Scientist: The target is a response regulator from Maritalea, possibly just one domain of it. What is the site like?

Colleague: It is mostly helical, with neighboring strands and loops, and mixes hydrophobic and charged side chains. All the structures and binding effects here are computed, not measured, and may be mistaken.

Scientist: The target sequence is: MINQRGGVLRTLKVVGIVAQNKALGSILAMMLKDTPDVRVRVFETHKALQVYLRIAPIHLLLCDYQLDDMSCPQLVSSVKSNPQMHTENMQIIALTRKVDRAMQRQVGLAGIDEVIVKPTSPAYIRERAIARLEQPAKYKRVPAQNSGLAARVDAYIETIAQNRDLPENVVPLFGQKQPEQHPELV

The starting design, a 64-residue minibinder, is: SEVDEFADQIQKEEQKKEKEILKEAKKGKAKNAKKVRKLIKKFEKEREKNAEPLLELIKEEEAQ

This is the structural model for those sequences.
């Protein structure tokens, strides 16, 4: 009888959208707008996305495979390799018109989580996006120093609570163990 | 650029606030847990607040 998801802390999830076609970006944003606890951020350029990632995390990126001056795999590799970027737990869905083996290899090497072939319905893209956001967290392979602040703090608090709950009968057997009884006077 | 300067300014202030929050969390008292969670909510709210003017500044730069 594992508890339901209702006992888990709810956090804001951010979906980033980088699409060359502004109409597609707007449609995707509209389709995701009604999702509880989801914020949508639309970026017209990969440059805009990268500046945002310096400041705040994105949990799911919907990205056209081909951007003006680079591919989605190139973009993903760049942001994930940058220690100043908040890419903790960022999943990526690439949107493409075609699939071939070279592309599949580049997708795999960059660590892109899913590819959706266009044309497809916006509803299908939404379904996949929500499924990705609900994916159970694999425990971390994520840099600890970024915007995981709440998780880092919860870990500290949980560690302290466990230490305080140690049996009280665990007592030092000796009284003269301490290194120093007479601190130097200032 | 003006965008980079604004982002740098935000990052510097956020890193400072993050360090202070972690310092409070490490004190380890039960009273601190409530205070620390309140500080985290404030920090996250400010981060979202800063994202909007940053995105506006980016749009201005892209229009040039």
């Amino acid at each position: 009888m594992i508890n339901q998801r209702g006992g888990v802390l709810r956090t804001l999830k951010v979906v980033g959208i980088v699409a060359q076609n502004k109409a597609l970006g707007s449609i995707l944003a509209m389709m995701l707008k009604d999702t509880p606890d989801v914020r949508v951020r639309v970026f017209e350029t990969h440059k805009a996305l990268q500046v945002y990632l310096r400041i705040a995390p994105i949990h799911l990126l919907l990205c056209d495979y081909q951007l003006d001056d680079m591919s989605c795999p190139q973009l993903v590799s760049s942001v994930k390799s940058n220690p100043q970027m908040h890419t903790e737990n960022m999943q990526i869905i690439a949107l493409t018109r075609k699939v071939d083996r070279a592309m599949q290899r580049q997708v795999g090497l960059a660590g892109i989580d899913e590819v959706i072939v266009k044309p497809t319905s916006p509803a299908y893209i939404r379904e996949r996006a929500i499924a990705r956001l609900e994916q159970p967290a694999k425990y971390k392979r994520v840099p600890a120093q970024n915007s995981g602040l709440a998780a880092r703090v919860d870990a500290y608090i949980e560690t302290i609570a466990q230490n305080r709950d140690l049996p009280e009968n665990v007592v030092p057997l000796f009284g003269q163990k301490q290194p120093e009884q007479h601190p130097e006077l200032v | 650029s003006e965008v980079d300067e604004f982002a740098d300014q935000i990052q510097k202030e956020e890193q400072k606030k993050e360090k202070e929050i972690l310092k409070e969390a490490k004190k380890g008292k039960a009273k601190n847990a409530k205070k620390v969670r309140k500080l985290i909510k404030k920090f996250e709210k400010e981060r979202e607040k800063n994202a909007e003017p940053l995105l506006e500044l980016i749009k201005e730069e892209e229009a040039q």

Changes are always in the binder, and each mutant is compared with its parent, the best design so far. What about I to R at position 40 with E to R at position 52?

Colleague: I40 rests on the target's A150 and V153, and E52 forms a salt bridge with its R41. The pair is predicted to be strongly deleterious, with no reliable pose. Charge on a hydrophobic patch and repulsion from R41 are both plausible causes.

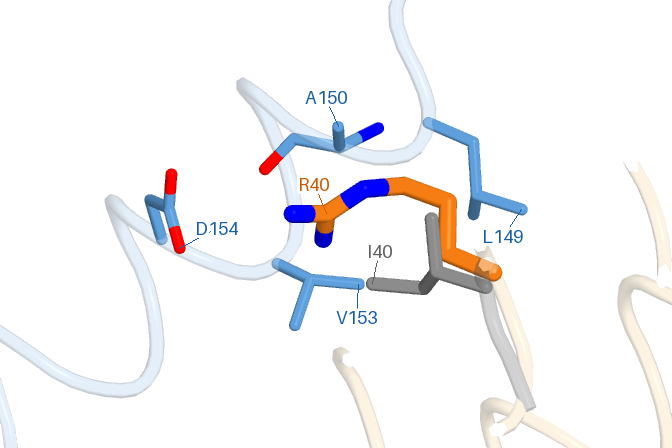
I to R at position 40 on the parent's pose near target A150 and V153, with the old side chain gray, the new orange and the target blue. Throughout, dashed lines are the polar contacts of just the one model drawn; the text counts only contacts that most of the models share.

Scientist: L to G at position 22, with F to D at position 43?

Colleague: Both original residues lie against target L149. This is a much poorer predicted binder, and its placement is uncertain. Both changes remove hydrophobic surface, and glycine may also loosen the first helix.

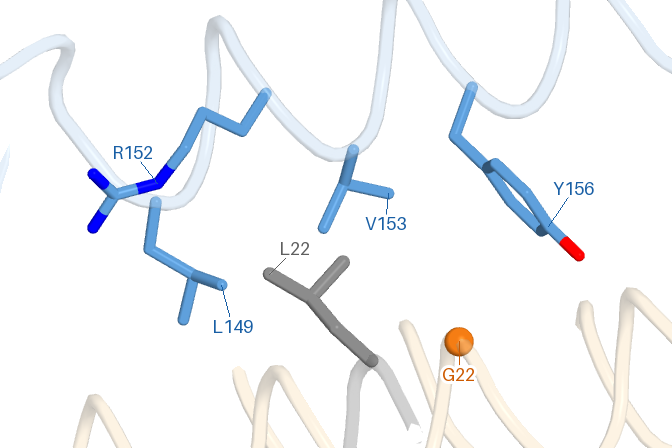
L to G at position 22 near target L149, R152, V153 and Y156.

Scientist: E to K at position 52, with L to S at position 55?

Colleague: E52 pairs with target R41, while L55 leans on R41 and Y52. The mutant comes out far behind in the prediction, without a dependable pose. Charge reversal or lost packing could be responsible; their effects can't be separated.

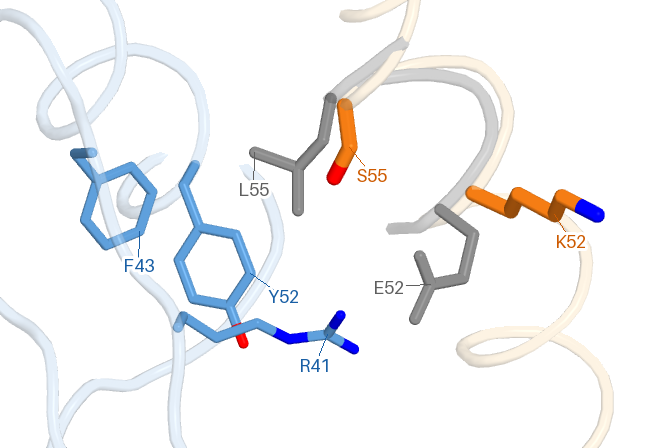
E to K at position 52 and L to S at position 55 on the parent's pose, near target R41, F43 and Y52.

Scientist: F to Y at position 43?

Colleague: The binder's F43 touches target L149. Tyrosine is expected to hurt, and no clear pose emerges. Its hydroxyl may be hard to accommodate in nonpolar surroundings.

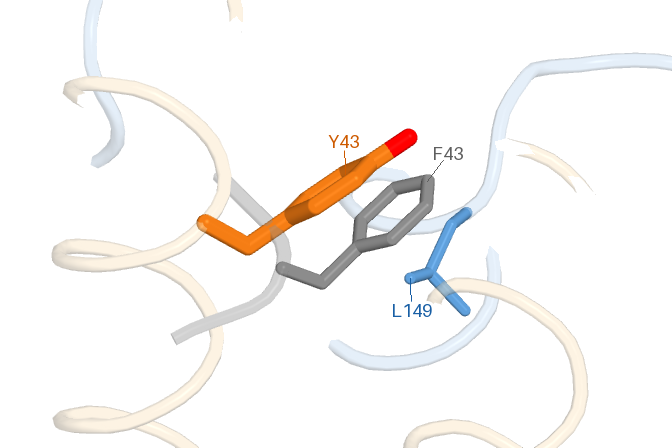
F to Y at position 43 beside target L149.

Scientist: E to R at position 62?

Colleague: E62 sits near a like charge, the target's E44. The change is predicted to diminish binding sharply, leaving no trustworthy pose. The contacts don't explain this, since charge alone would favor arginine.

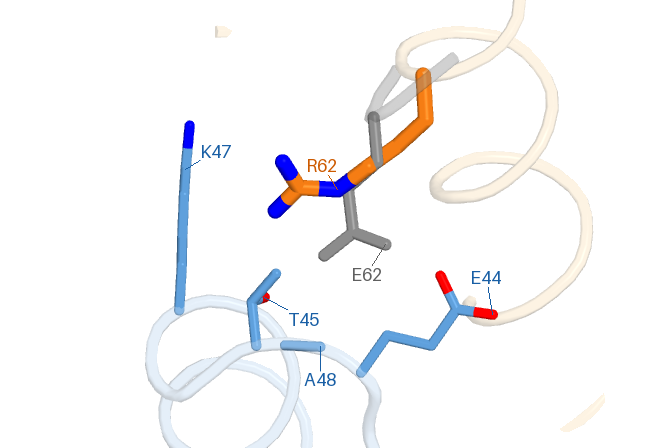
E to R at position 62 on the parent's pose, near target E44, T45 and K47.

Scientist: And that same change with R to Y at position 37?

Colleague: R37 makes a salt bridge with target D154, and E62 lies near E44. This mutant also falls far behind in the prediction, with no settled pose. Tyrosine cannot form that bridge, but arginine at 62 does badly alone, so the cost at 37 is unknown.

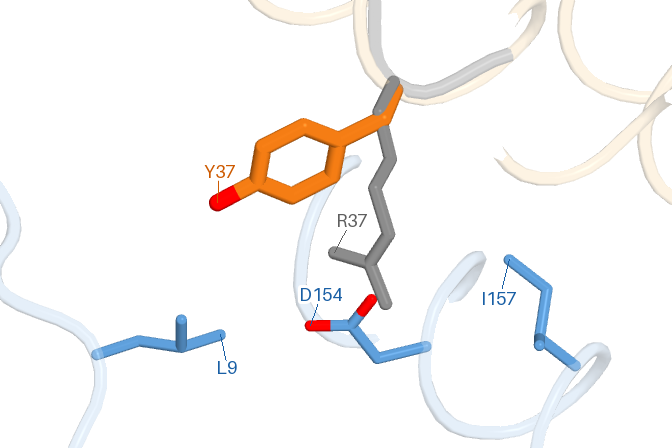
R to Y at position 37 on the parent's pose, near target L9, D154 and I157.

Scientist: G to N at position 28, with E to A at position 61?

Colleague: Neither G28, in the loop, nor E61, in the second helix, touches the target consistently. Together the changes are predicted to be deleterious, and the pose is uncertain. Contacts offer no explanation, though the loop might need glycine's flexibility.

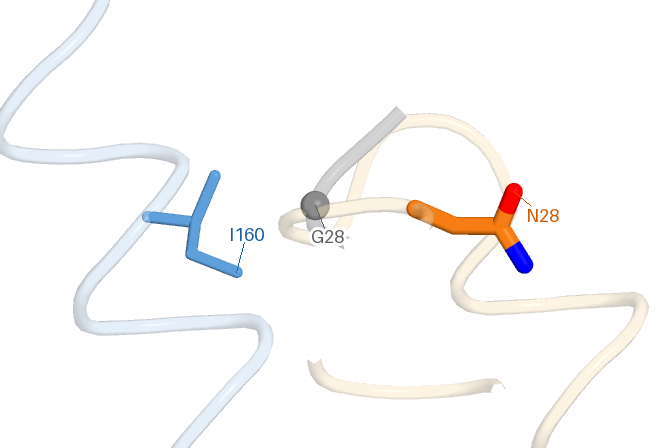
G to N at position 28 on the parent's pose, with target I160.

Scientist: Q to E at position 11?

Colleague: Q11 lies against target R54 and hydrogen bonds to it, including its backbone. The mutant is a poorer predicted binder with no reliable placement. Glutamate could attract arginine, but it lacks the amide's hydrogen bond donor, which may matter more.

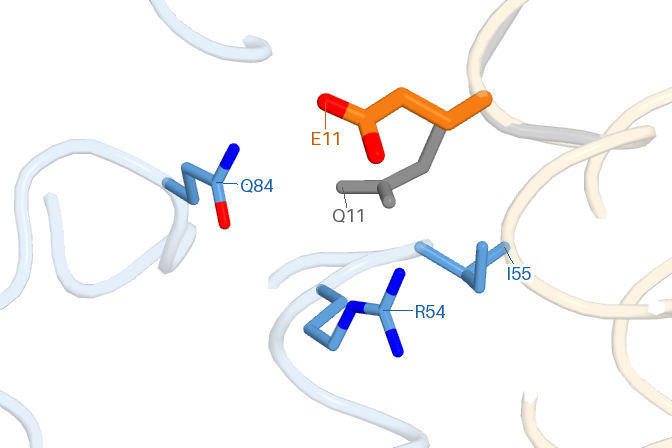
Q to E at position 11 on the parent's pose, near target R54, I55 and Q84.

Scientist: E to D at position 52?

Colleague: E52 has its salt bridge to target R41. Aspartate is predicted to boost binding, so this becomes the parent. D52 bridges both R39 and R41, and the binder's E48 gains a backbone hydrogen bond to R41, although its V36 eases off V153. The shorter acid probably fits these arginines better.

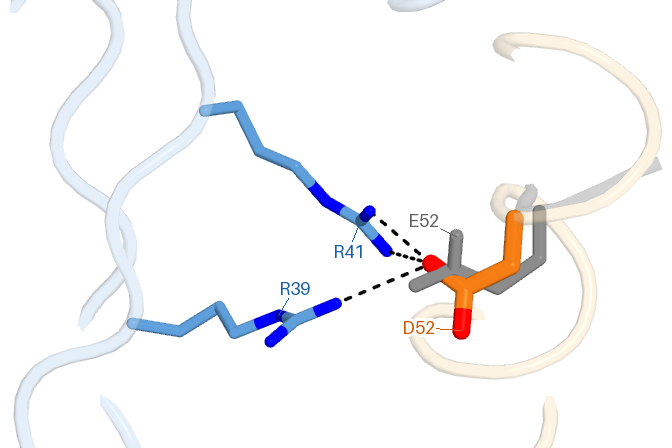
E to D at position 52 beside target R39 and R41.

Scientist: D to E at position 4, with A to S at position 33?

Colleague: D4 forms a salt bridge with target R54, and A33 packs against I157. The pair comes out ahead in the prediction, and both changes carry forward. E4 keeps the bridge, while S33 only grazes I157. Glutamate suits helices better than aspartate, but neither change can be credited individually.

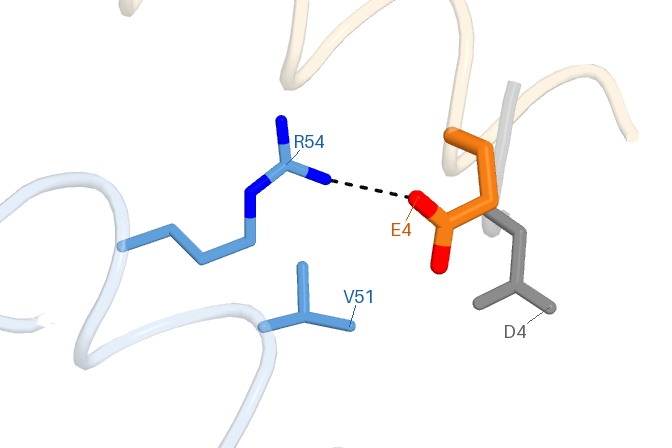
D to E at position 4 near target V51 and R54.

Scientist: R to M at position 47?

Colleague: R47 lies across the target's I55, A56 and P57. Methionine is predicted to be neutral, so the parent stays. M47 meets H86 instead, while the binder's V3 loses V51 and its E48 loses R39. The new packing may offset those losses.

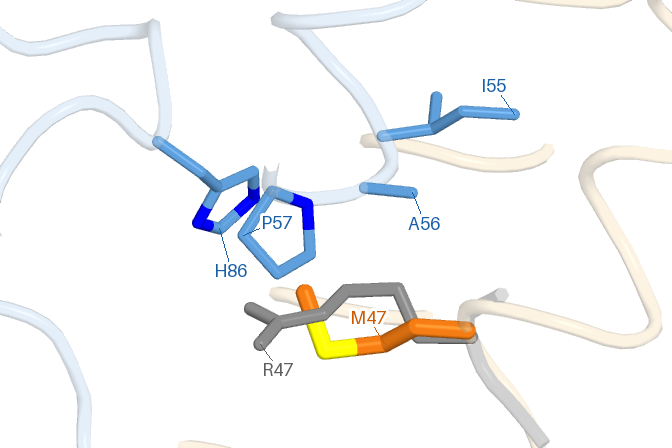
R to M at position 47 near target I55, A56, P57 and H86.

Scientist: V to S at position 36?

Colleague: V36 now only brushes target V153. Serine is expected to hurt badly, and the pose becomes uncertain. So light a contact doesn't explain that; valine may help hold the binder's helices together.

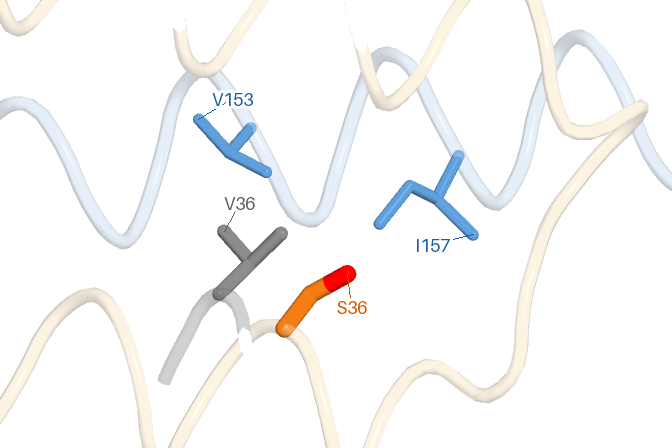
V to S at position 36 near target V153 and I157.

Scientist: A to S at position 25?

Colleague: A25 sits against target V153. This change is predicted to be beneficial and joins the parent. The binder shifts, placing S25 on Y156. Its Q15 and K19 take over L149 from I21 and L22, and its E18 gains V153 but loses a salt bridge to R152. The gain may come from this repositioning more than from the hydroxyl itself.

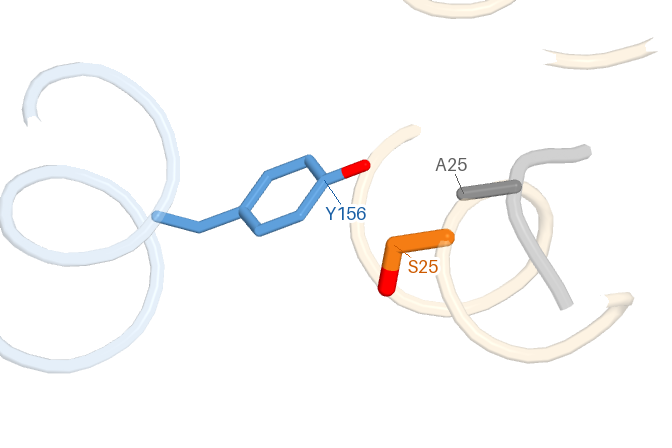
A to S at position 25 beside target Y156, with the old binder overlaid on the new pose.

Scientist: Q to E at position 11, with I to L at position 40?

Colleague: In this parent, Q11 hydrogen bonds to target R54 and the backbone of Q84, and I40 contacts Y156, I157 and I160. The combination is predicted to diminish binding greatly. The pose moves, with E11 bridging R54 and L40 lying on L149 and A150. The new bridge apparently can't compensate for the lost arrangement, though either change could drive the move.

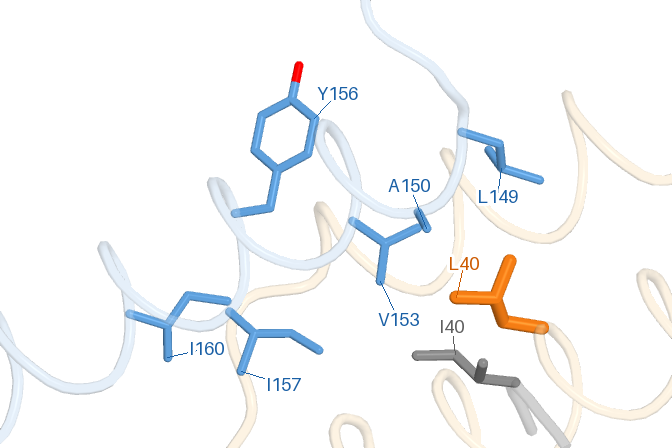
I to L at position 40 near target L149, A150, Y156, I157 and I160.

Scientist: E to L at position 14?

Colleague: E14 rests on target I55. The mutant comes out behind in the prediction. L14 still touches I55, but the binder shifts. Its E18 gains polar contacts with R152 and Y156, while packing on V51, L149 and V153 is lost. Those losses may outweigh a more hydrophobic contact at 14.

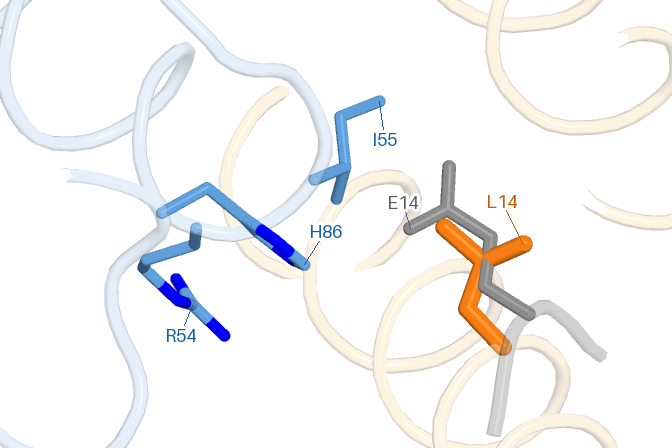
E to L at position 14 near target R54, I55 and H86.

Scientist: R to K at position 47, with E to D at position 62?

Colleague: R47 covers the target's I55, A56 and P57 and now bridges D154. E62, still near E44, hydrogen bonds to T45. The result is a far poorer predicted binder. In a shifted pose, K47 turns to H86, and D62 loses T45 but remains near E44. Both charges are preserved, so reach and shape probably matter at one position or both.

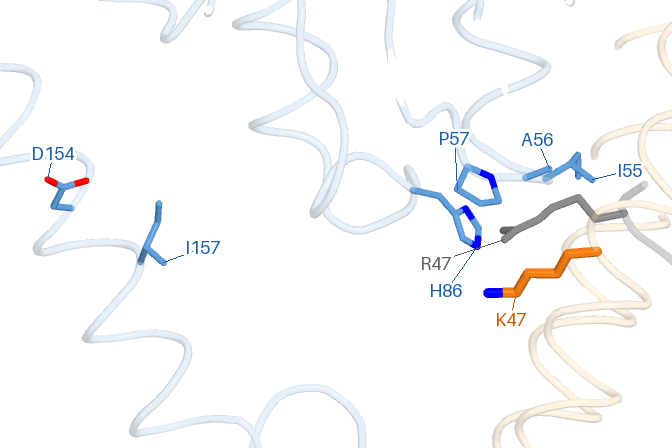
R to K at position 47 near target I55, P57, H86 and D154.

Scientist: Q to H at position 11, with R to M at position 47?

Colleague: Q11 bonds to target R54 and Q84, while R47 spans I55 to P57 and pairs with D154. The changes are predicted to be highly deleterious, with no dependable pose. Histidine may disrupt the hydrogen bonds, but methionine isn't cleared: its neutral prediction came in a parent without that D154 bridge.

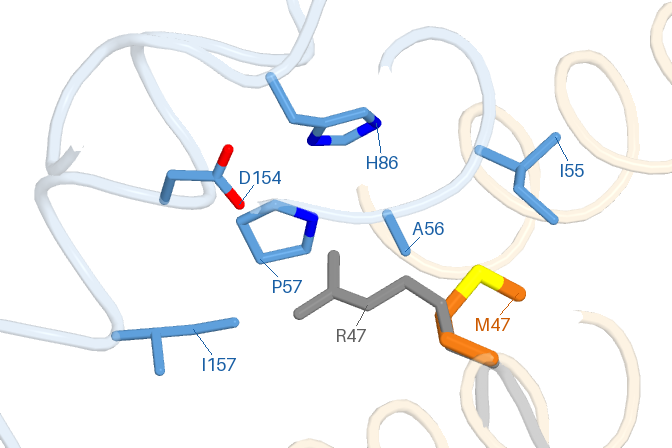
R to M at position 47 on the parent's pose, near target I55, P57, H86 and D154.

Scientist: I to G at position 58?

Colleague: I58 packs against the target's A48 and V51. Glycine is expected to hurt. G58 makes no lasting contact, and the binder's V3 and L55 lose V51 and R41, respectively. Removing the side chain probably loosens this end of the interface.

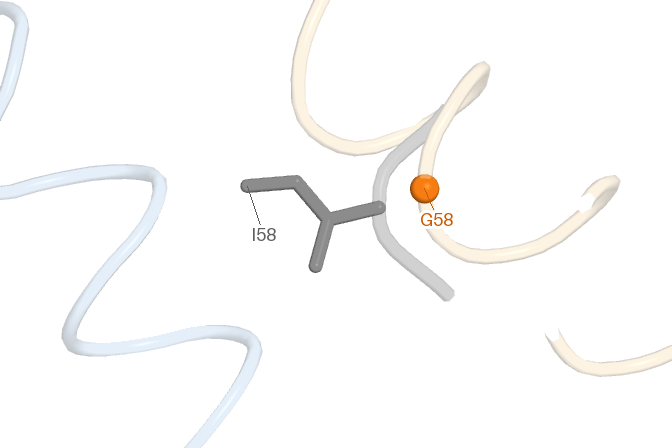
I to G at position 58, with the old binder overlaid on the new pose.

Scientist: Which design is best overall?

Colleague: The one with D to E at position 4, A to S at positions 25 and 33, and E to D at position 52. It is a far better predicted binder than the start, with a confidently modelled interface.

Its sequence is: SEVEEFADQIQKEEQKKEKEILKESKKGKAKNSKKVRKLIKKFEKEREKNADPLLELIKEEEAQ

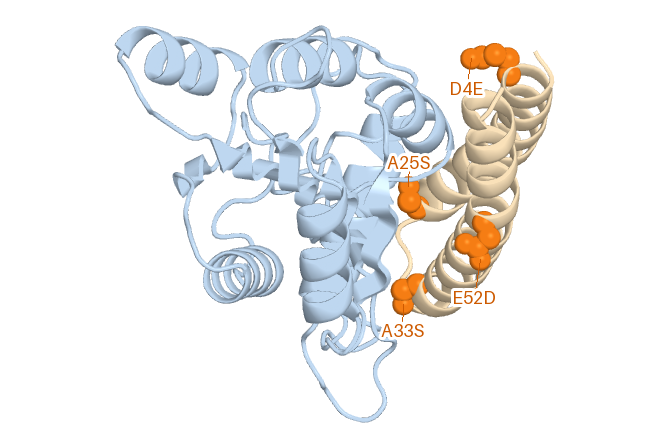
The final complex, with the target pale blue, the binder pale orange and the changed side chains as orange spheres.

Scientist: So what does this target want from a binder?

Colleague: The predictions favor hydrophobic side chains on two patches. Binder L54, L55 and I58 cover the target's A48, V51, Y52 and I55, while L22, V36, I40 and F43 meet its V153, Y156, I157 and I160, with a small serine at 25 beside Y156.

Around those patches, they favor acids at binder positions 4 and 8 for target R54, and glutamate at 48 and aspartate at 52 for R39 and R41. They also favor keeping Q11 for hydrogen bonds, R47 for packing and the D154 bridge, and E62 despite its acidic neighbor.

They argue against stripping or adding polarity to the large hydrophobic side chains, against serine at 36, and against glutamate at 11, leucine at 14 or arginine at 62. Positive charge at 52 also looks unfavorable, though it appears only alongside other changes.